# Designing a nanobody against ribosomal protein uL18

A phenylalanine on a β-strand is the landmark of this site on bacterial uL18, a protein of the large ribosomal subunit. Around it lie further strand residues, loops bearing arginines, and a helical stretch of charged side chains.

Target sequence: MREKSRKLRVRAKLPGGRPRLSVFVSNRHILAQVIDDEKGKTLVAASDKEAGGGKTIAVAKKVGEILGKKAVAKKVVKVVFDRGGRSYHGRVKALAEGARAQGLEF

Starting nanobody (VHH): QVQLQESGGGLVQAGGSLRLSCAASGSTSNIYAMGWYRQAPGKEREFVAGIFDDGSTYYADSVKGRFTISRDNDTVYLQMNSLKPEDTAVYYCAAFSLLEGAPGELTTYWGQGTQVTVSS

In silico complex, binder last:
């Protein structure tokens, strides 16, 4: 009788393995990327350097819009939002709203 | 091309400390930011800490106050204090490099990862 608790290691992440939208926001800069956890690679990224620079709410929204456009162009629509435990307000919220406005779902 | 080499992982008891290093080599002059991510078995790769080229930093709430990211030239460090079993993961270094000729566009490079195991 072959008994293996290891047989409970079924295929992980096959259904519902969504890419992760990861944000990286300091006092001065904004960077976000969409990561494919299973492949360990970045699918798309965007930063304040693409949005004209700076640390404002408007720049954060633009970064989100750029990221969302890139993601949707690669057929990435459904993601898991990873804000690092930060509250959902300010620049983090603006980035999320910009990405959603371009079609990302999370 | 940027190559990243992590080091400093290992086995440590809860409450202990480790210091991770990530050395970047290759075409490093365009690196805009570097950071650490971690991935536990069966979980998503999650952000831990990051540092921009101007020295500004950002931390995940789960590690804030316990972890400190710092940078010396093309090497980034993660000082991990007060480690908990839930910090057990493979820690990956990432570098975010500005793409020449495409204003503001980023390329992300990843290291191979270093294992951190925190026993209770």
């Amino acid at each position: 009788m072959r008994e293996k608790s290891r047989k409970l290691r079924v295929r992980a992440k096959l259904p519902g393995g969504r890419p992760r939208l990861s944000v990286f926001v300091s006092n001065r800069h904004i960077l976000a990327q969409v990561i494919d956890d299973e492949k360990g690679k970045t699918l798309v990224a965007a930063s304040d350097k693409e949005a004209g620079g700076g640390k404002t709410i408007a720049v954060a929204k633009k970064v989100g819009e750029i990221l969302g456009k890139k993601a949707v162009a690669k057929k990435v629509v459904k993601v898991v939002f990873d804000r690092g435990g930060r509250s959902y307000h300010g620049r983090v919220k603006a980035l999320a709203e910009g990405a959603r406005a371009q079609g990302l779902e999370f | 091309q940027v190559q990243l080499q992590e080091s400093g992982g290992g086995l440590v008891q809860a409450g202990g400390s480790l210091r991770l290093s990530c050395a970047a080599s290759g075409s490093t002059s365009n690196i805009y930011a570097m950071g650490w991510y971690r991935q536990a078995p069966g979980k998503e790769r999650e952000f831990v800490a990051g540092i921009f080229d101007d020295g500004s930093t950002y931390y995940a709430d789960s590690v804030k106050g316990r972890f400190t990211i710092s940078r010396d030239n093309d090497t980034v460090y993660l000082q991990m204090n007060s480690l908990k079993p839930e910090d057990t993961a493979v820690y990956y270094c990432a570098a975010f490099s500005l793409l020449e000729g495409a204003p503001g566009e980023l390329t992300t490079y990843w290291g191979q990862g270093t294992q951190v195991t925190v026993s209770s």

All structures and outcomes here are model predictions, plausible but never checked by experiment. Residues are numbered sequentially along each chain, not by an antibody scheme.

At the start, the binder's Ala33, Phe47, Phe52, Tyr58 and Phe96 surround that landmark, the target's Phe24. Framework residues Tyr37, Glu44, Arg45 and Trp110 extend the interface toward the target's Arg20, Gln33, Ile35 and Thr42. Each trial alters the parent sequence, meaning the best design so far, and is compared with it.

## G50D

What happens when Gly50 in the binder's CDR2 becomes aspartate?

Predicted affinity decreases, and the substitution is dropped. Glycine only grazes the target's Phe24, while the aspartate variant has no reliable pose. A carboxylate may be costly to bury beside an aromatic ring, but there are no dependable new contacts to confirm this.

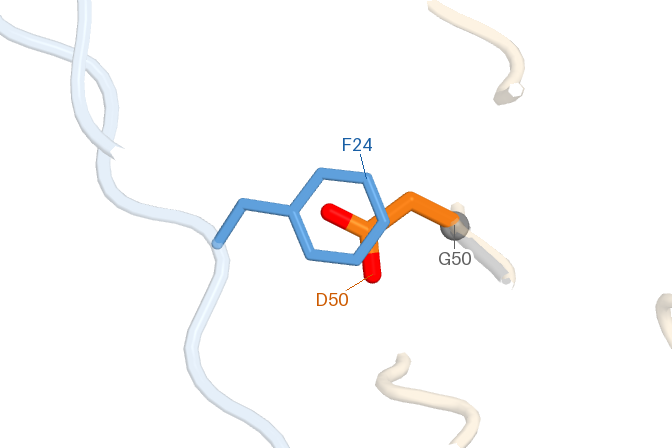
G50D beside target Phe24, with the variant laid onto the earlier pose; the old side chain is gray, the new one orange and the target blue. The close-ups each come from a single predicted structure, whose polar contacts are dashed; the description keeps to bonds found in a majority of the models.

## Y32F/M34V

How does the binder fare with Y32F/M34V in CDR1?

The predicted effect is positive, and both substitutions enter the parent sequence. Tyr32 hydrogen-bonds to the target's His29 and Asp48. Phenylalanine gives up those bonds, keeps the packing on His29 and Lys49, and adds Leu31. Position 34 only brushes target Phe24 with either side chain. A more hydrophobic ring may suit Leu31, though neither substitution can be credited alone.

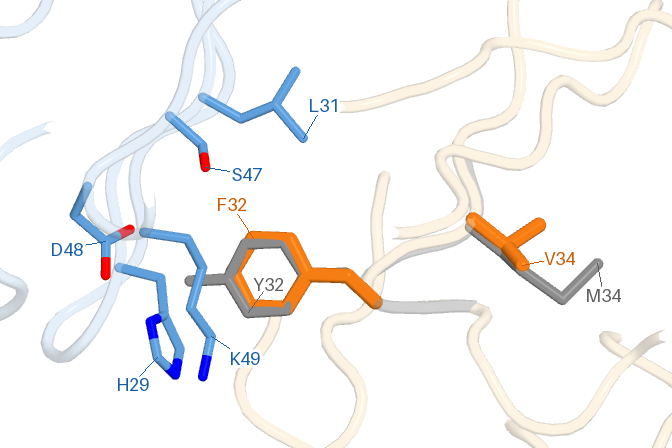
Y32F/M34V with target His29, Leu31, Ser47, Asp48 and Lys49.

## D53E

What does lengthening the binder's Asp53 to glutamate do?

Predicted affinity is essentially unchanged, so Asp53 stays. Aspartate scarcely reaches the target's His29, whereas the longer glutamate forms a salt bridge with target Lys49. Such a pair may gain little if both charges are already well solvated.

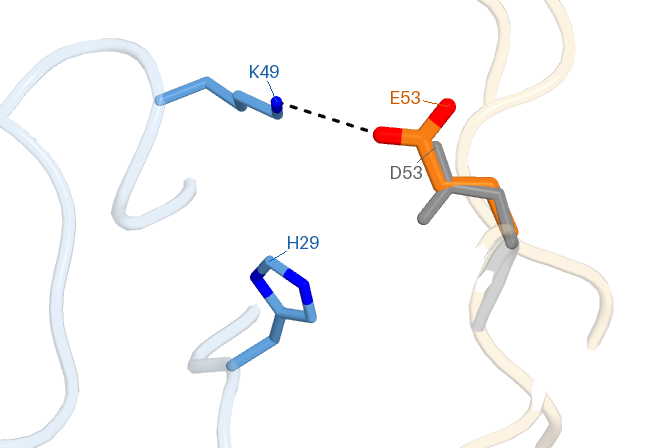
D53E with target His29 and Lys49.

## Y59A/G104S

What follows from pairing Y59A in CDR2 with G104S in CDR3?

The pair has a negative predicted effect and is discarded. Tyr59 lightly touches the target's Arg86, and alanine makes no lasting contact. Gly104 skims target Ser47, Lys49 and Glu50, while serine skims only Glu50. The binder's Ala33 and Tyr58 also lose their packing on target Phe24, which suggests that one or both substitutions disturb their neighbors.

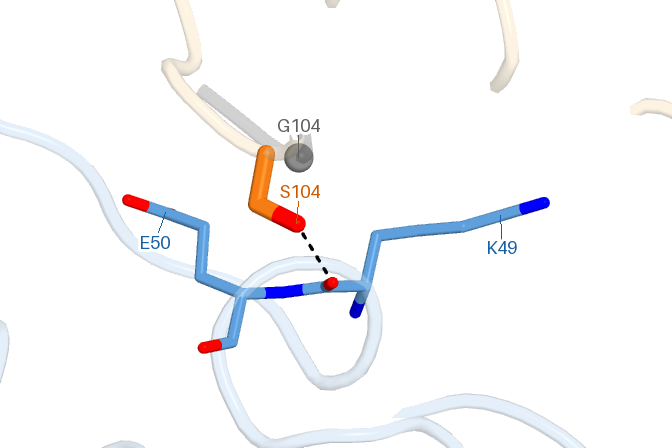
G104S with target Lys49 and Glu50.

## T57I

Does it matter if Thr57 in CDR2 becomes isoleucine?

It does: predicted affinity decreases, and threonine is retained. Both side chains make only glancing contact with the target's Ser26, so the added hydrophobic surface finds no partner. Farther away, binder Glu105 stops packing on target Glu50. These contacts do not clearly explain the loss.

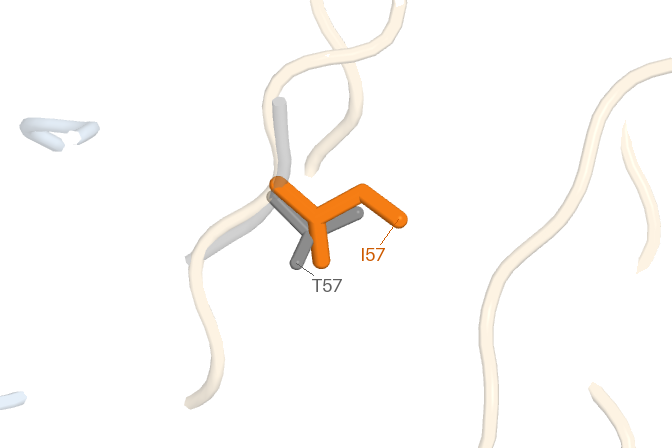
T57I, with no target residue close enough to be drawn.

## G104D

How does aspartate perform in place of Gly104 in CDR3?

With G104D, predicted affinity decreases, so the parent sequence stands. Glycine's faint contacts with the target's Ser47, Lys49 and Glu50 become faint contacts with Glu50 and Lys70. Binder Glu105 leaves target Glu50, and binder Phe32 loses target His29. Repulsion from Glu50 could contribute, but serine also appeared in a losing variant, so the loop may simply need glycine's flexibility.

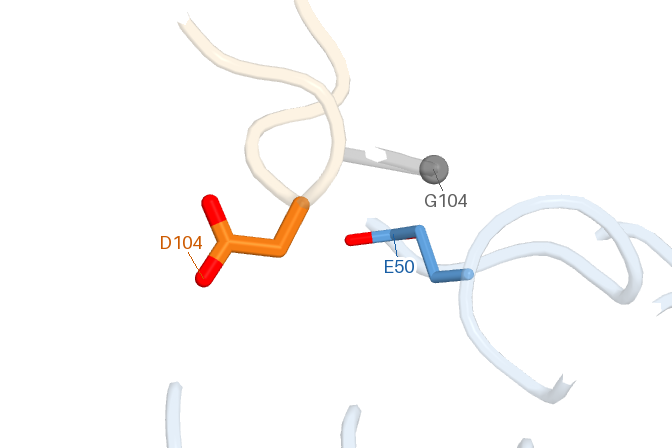
G104D beside target Glu50, with the old binder laid onto the new pose.

## T108Q

What is the result of replacing Thr108 in CDR3 with glutamine?

The predicted effect is negative, and the substitution is not kept. Threonine and glutamine both pack on the target's Thr42, so the longer polar side chain earns no new interaction. Binder Glu105 again loses its packing on target Glu50. Space near Thr42 may be limited, although the contacts leave the cause open.

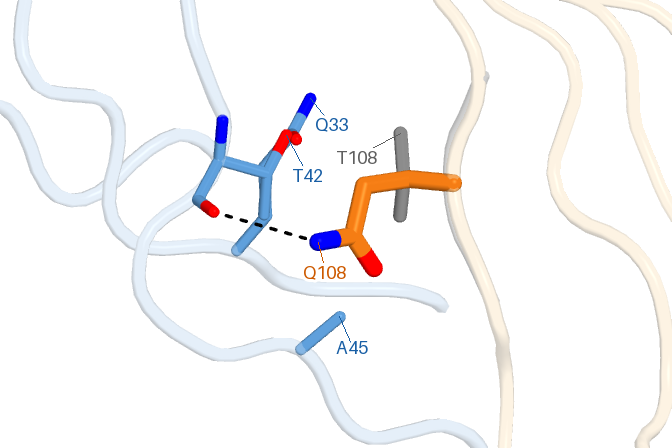
T108Q with target Gln33, Thr42 and Ala45.

## V34Y/Y58I

What comes of combining V34Y in CDR1 with Y58I in CDR2?

Predicted affinity decreases sharply, and neither substitution is carried forward. In the parent sequence, Val34 is barely in touch with the target's Phe24, and Tyr58 packs on Phe24, Val25 and Arg86. The variant cannot be placed with confidence. Tyrosine could crowd the nanobody's core at 34, or isoleucine could suit Arg86 poorly; this trial cannot separate the two.

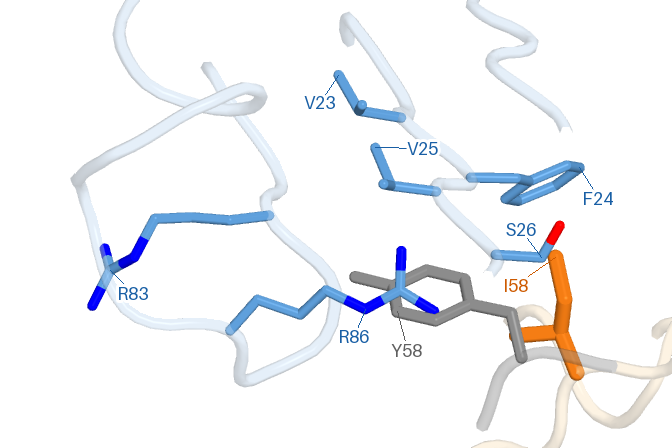
Y58I with target Phe24, Val25, Ser26 and Arg86.

## Y58L/F96Y

How does the design respond to Y58L in CDR2 together with F96Y in CDR3?

The predicted effect is strongly negative, leaving the parent sequence as it is. Leu58 keeps tyrosine's packing on the target's Phe24 and Val25 but loses Arg86. Tyr96 still rests on target Leu31 and now hydrogen-bonds to Gln33, against which phenylalanine packs. Meanwhile, binder Phe32 loses target His29 and Leu31, and binder Ala33 loses Phe24. The new hydrogen bond apparently cannot offset these losses, whichever substitution causes them.

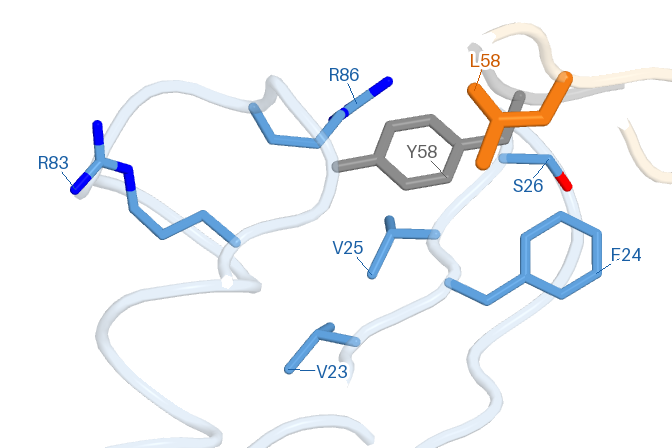
Y58L with target Phe24, Val25, Ser26 and Arg86.

## S97V/T108A

What do two CDR3 substitutions, S97V/T108A, do together?

Predicted affinity increases, and the parent sequence takes on both. Position 97 has no persistent target contact as serine or valine, and Ala108 packs on the target's Thr42 just as threonine does. The contacts therefore offer no explanation. Valine might steady the base of the loop, or a small residue might fit better at 108, consistent with the glutamine result.

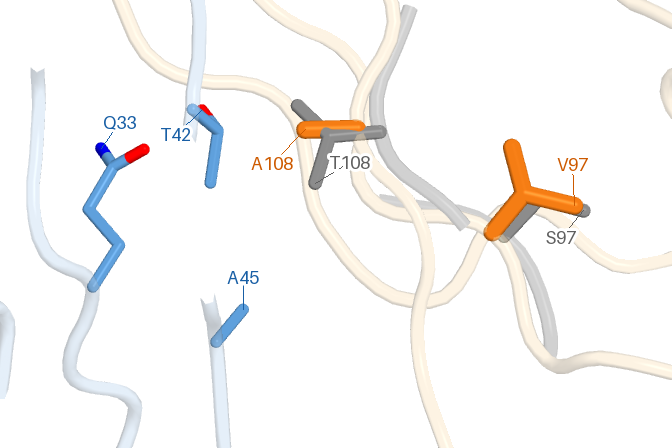
S97V/T108A with target Gln33, Thr42 and Ala45.

## Y58D

What happens when Tyr58 in CDR2 is exchanged for aspartate?

A large increase in predicted affinity results, and Asp58 joins the parent sequence. Tyrosine packs on the target's Phe24, Val25 and Arg86 and hydrogen-bonds to that arginine. Aspartate still packs on Phe24 and Val25, hydrogen-bonds to the Val25 backbone, and forms a salt bridge with Arg86. Elsewhere, binder Phe47 gains a backbone hydrogen bond with target Asp82, while binder Phe96 loses Phe24.

The short carboxylate probably works because it meets a backbone donor and a positive charge at once. Isoleucine and leucine can do neither.

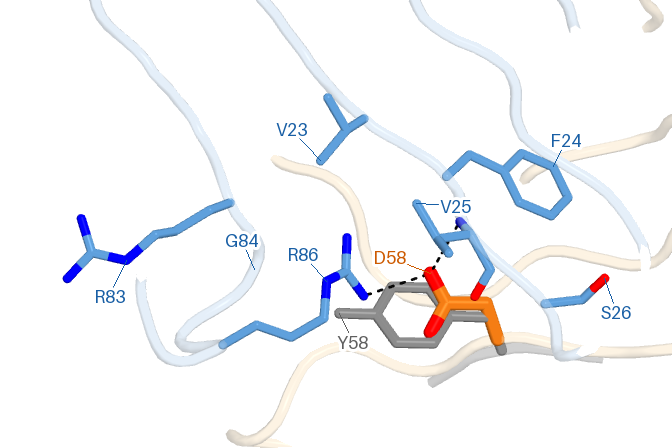
Y58D with target Phe24, Val25, Ser26 and Arg86.

## I51V/F52Q

How do the adjacent CDR2 substitutions I51V/F52Q affect the design?

Their predicted effect is severely negative, and both are rejected. Ile51 hardly meets the target's Phe24, but Phe52 packs on Phe24, Ser26, His29 and Leu31. No trustworthy pose emerges for the variant. Replacing so central a ring with a flexible amide is the likelier cause, though valine is not tested separately.

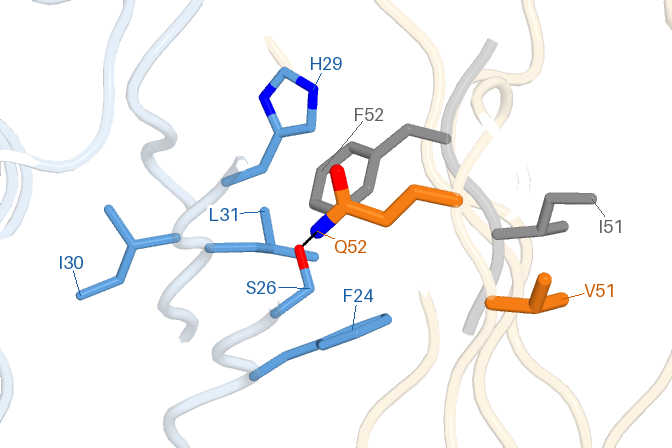
I51V/F52Q with target Phe24, Ser26, His29 and Leu31.

## G50R/E105R

What if arginine replaces both Gly50 in CDR2 and Glu105 in CDR3?

Predicted affinity decreases steeply, so the parent sequence is unchanged. The nanobody adopts a different pose. Instead of lying near the target's Phe24 as glycine does, Arg50 packs on target Leu14 and hydrogen-bonds to the Pro15 backbone. Glu105 sits against the like-charged target Glu50, yet Arg105 finds no stable partner. Arginine may be too large for position 50 in the original pose, and the move leaves the charge reversal at 105 without a fair test.

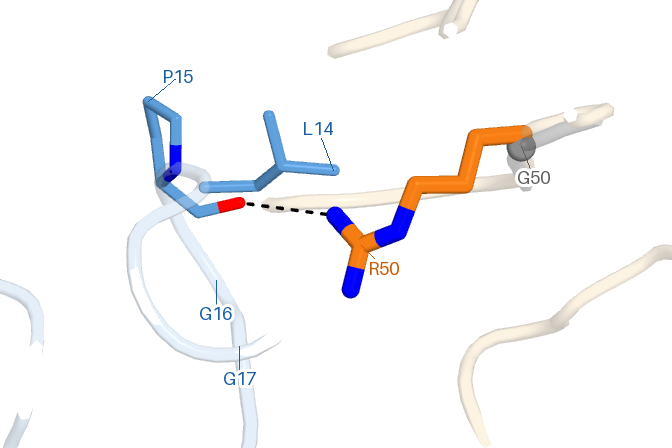
G50R with target Leu14, Pro15, Gly16 and Gly17, with the old binder laid onto the new pose.

## G50S

How does serine fare in place of the binder's Gly50?

Its predicted effect is negative, and glycine remains. Serine packs on the target's Phe24, which glycine only grazes, and binder Tyr37 gains contacts with target Ser22 and Phe24. However, binder Asp58 loses its packing on Phe24. Even a small side chain here seems to upset the arrangement around the ring.

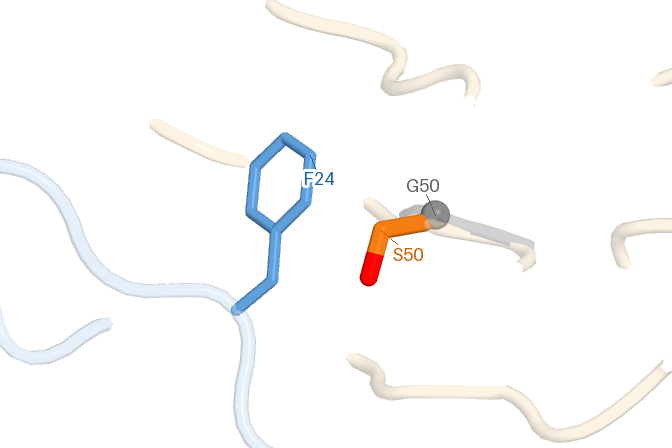
G50S beside target Phe24.

## L106F

What is the effect of turning Leu106 in CDR3 into phenylalanine?

Predicted affinity decreases by a wide margin, and leucine is kept. Leu106 packs only on the target's Leu31, while phenylalanine also reaches Ala45, Ala46 and Ser47. More contact need not mean a better fit: the rigid ring may press too closely against this strand, although no lost contact accounts for the result.

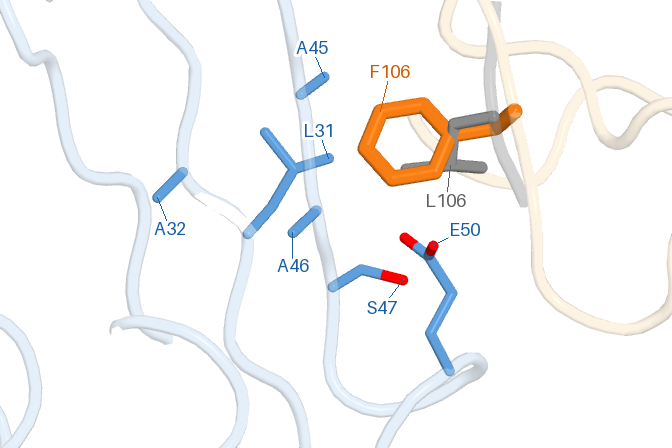
L106F with target Leu31, Ala45, Ala46 and Ser47.

## D58E/L106Y

Where does D58E in CDR2, combined with L106Y in CDR3, leave the design?

The combination has a large negative predicted effect and is set aside. In the parent sequence, Asp58 engages the target's Phe24, Val25 and Arg86, and Leu106 rests on target Leu31. The variant has no convincing pose. Glutamate may overshoot the Val25 backbone, but an aromatic ring at 106 is already unfavorable alone, so the cost of D58E remains uncertain.

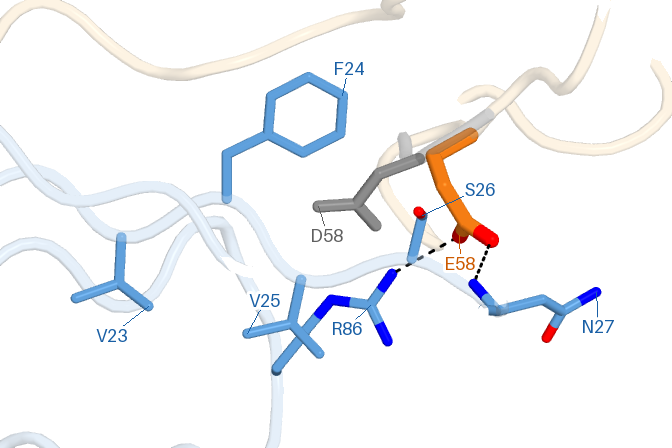
D58E with target Phe24, Val25, Ser26 and Arg86.

## T57P/L98F

What changes with T57P in CDR2 and L98F in CDR3?

Predicted affinity decreases, and neither is adopted. Proline, like threonine, only skirts the target's Val25 and Ser26. Phe98 keeps leucine's packing on target Lys49 and adds Glu50, which binder Glu105 no longer touches. Binder Ser56 loses its packing on target Arg28. Proline may distort CDR2, or the larger ring may displace its CDR3 neighbors.

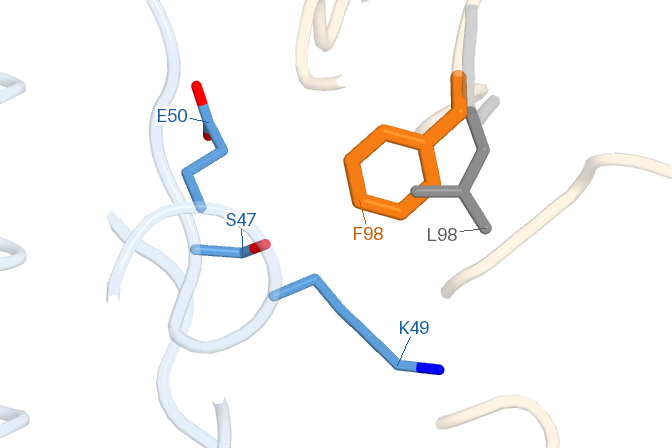
L98F with target Ser47, Lys49 and Glu50.

## G50Y

What does tyrosine do in place of the binder's Gly50?

The predicted effect is negative, so glycine stays. Tyrosine turns a slight touch into packing on the target's Phe24 and Leu31, but the pose shifts. The binder's Phe32, Ala33 and Tyr37 lose their packing on target Leu31, Phe24 and Ile35, respectively. As with the other replacements at 50, the side chain appears to claim space that the existing interface needs.

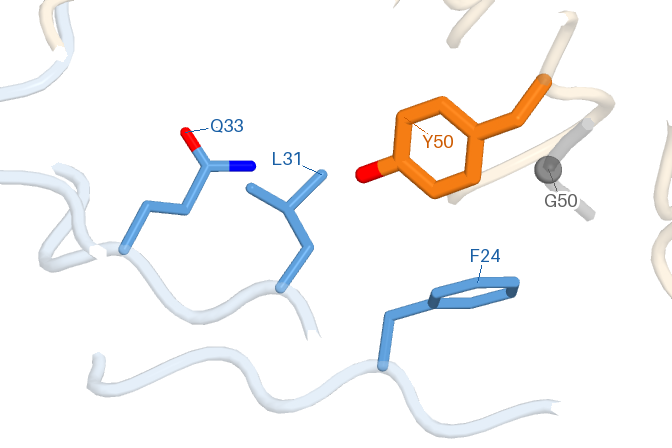
G50Y with target Phe24, Leu31 and Gln33.

## The resulting complex

The best design overall carries Y32F/M34V/Y58D/S97V/T108A. Its predicted affinity is far higher than that of the starting nanobody, and its interface is modelled with confidence.

Final sequence: QVQLQESGGGLVQAGGSLRLSCAASGSTSNIFAVGWYRQAPGKEREFVAGIFDDGSTDYADSVKGRFTISRDNDTVYLQMNSLKPEDTAVYYCAAFVLLEGAPGELTAYWGQGTQVTVSS

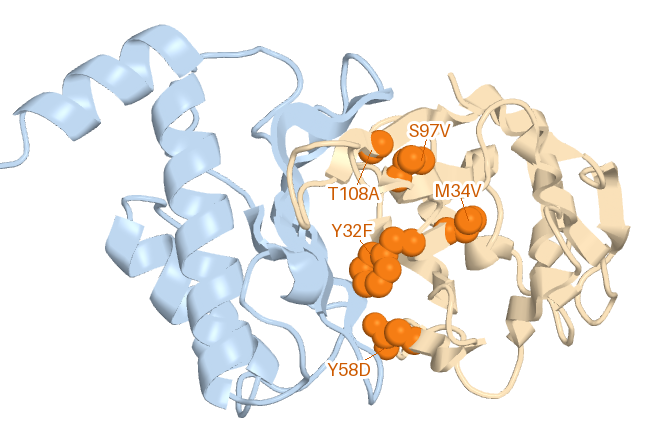
The whole final complex, with the target pale blue, the binder pale orange and the side chains that differ from the start as orange spheres.

## What this target wants from a binder

The predictions favor hydrophobic packing around the target's Phe24 and Leu31, supplied by the binder's Phe32, Ala33, Phe47, Phe52, Phe96 and Leu106. Beside this patch, they favor a short acidic side chain at binder position 58, where aspartate meets the target's Val25 backbone and Arg86. That is the only gain traced to a single substitution. Phe32 with Val34, and Val97 with Ala108, are supported only as pairs.

Other binder contacts persist without being tested. Asp54 pairs with target Arg28, Ser56 hydrogen-bonds to Ser26, and Asp61 meets the Gly84 backbone. In the framework, Tyr37 and Trp110 pack on target Ile35 and hydrogen-bond to Gln33 and Thr42, respectively, while Glu44 and Arg45 engage Arg20 and Asp37.

On the binder, the predictions favor keeping glycine at 50 and 104, threonine at 57 and a small residue at 108. They argue against aromatic rings at 106 and, less directly, against losing the ring at 52. Above all, they disfavor adding bulk for the sake of extra contacts where the existing fit leaves little room.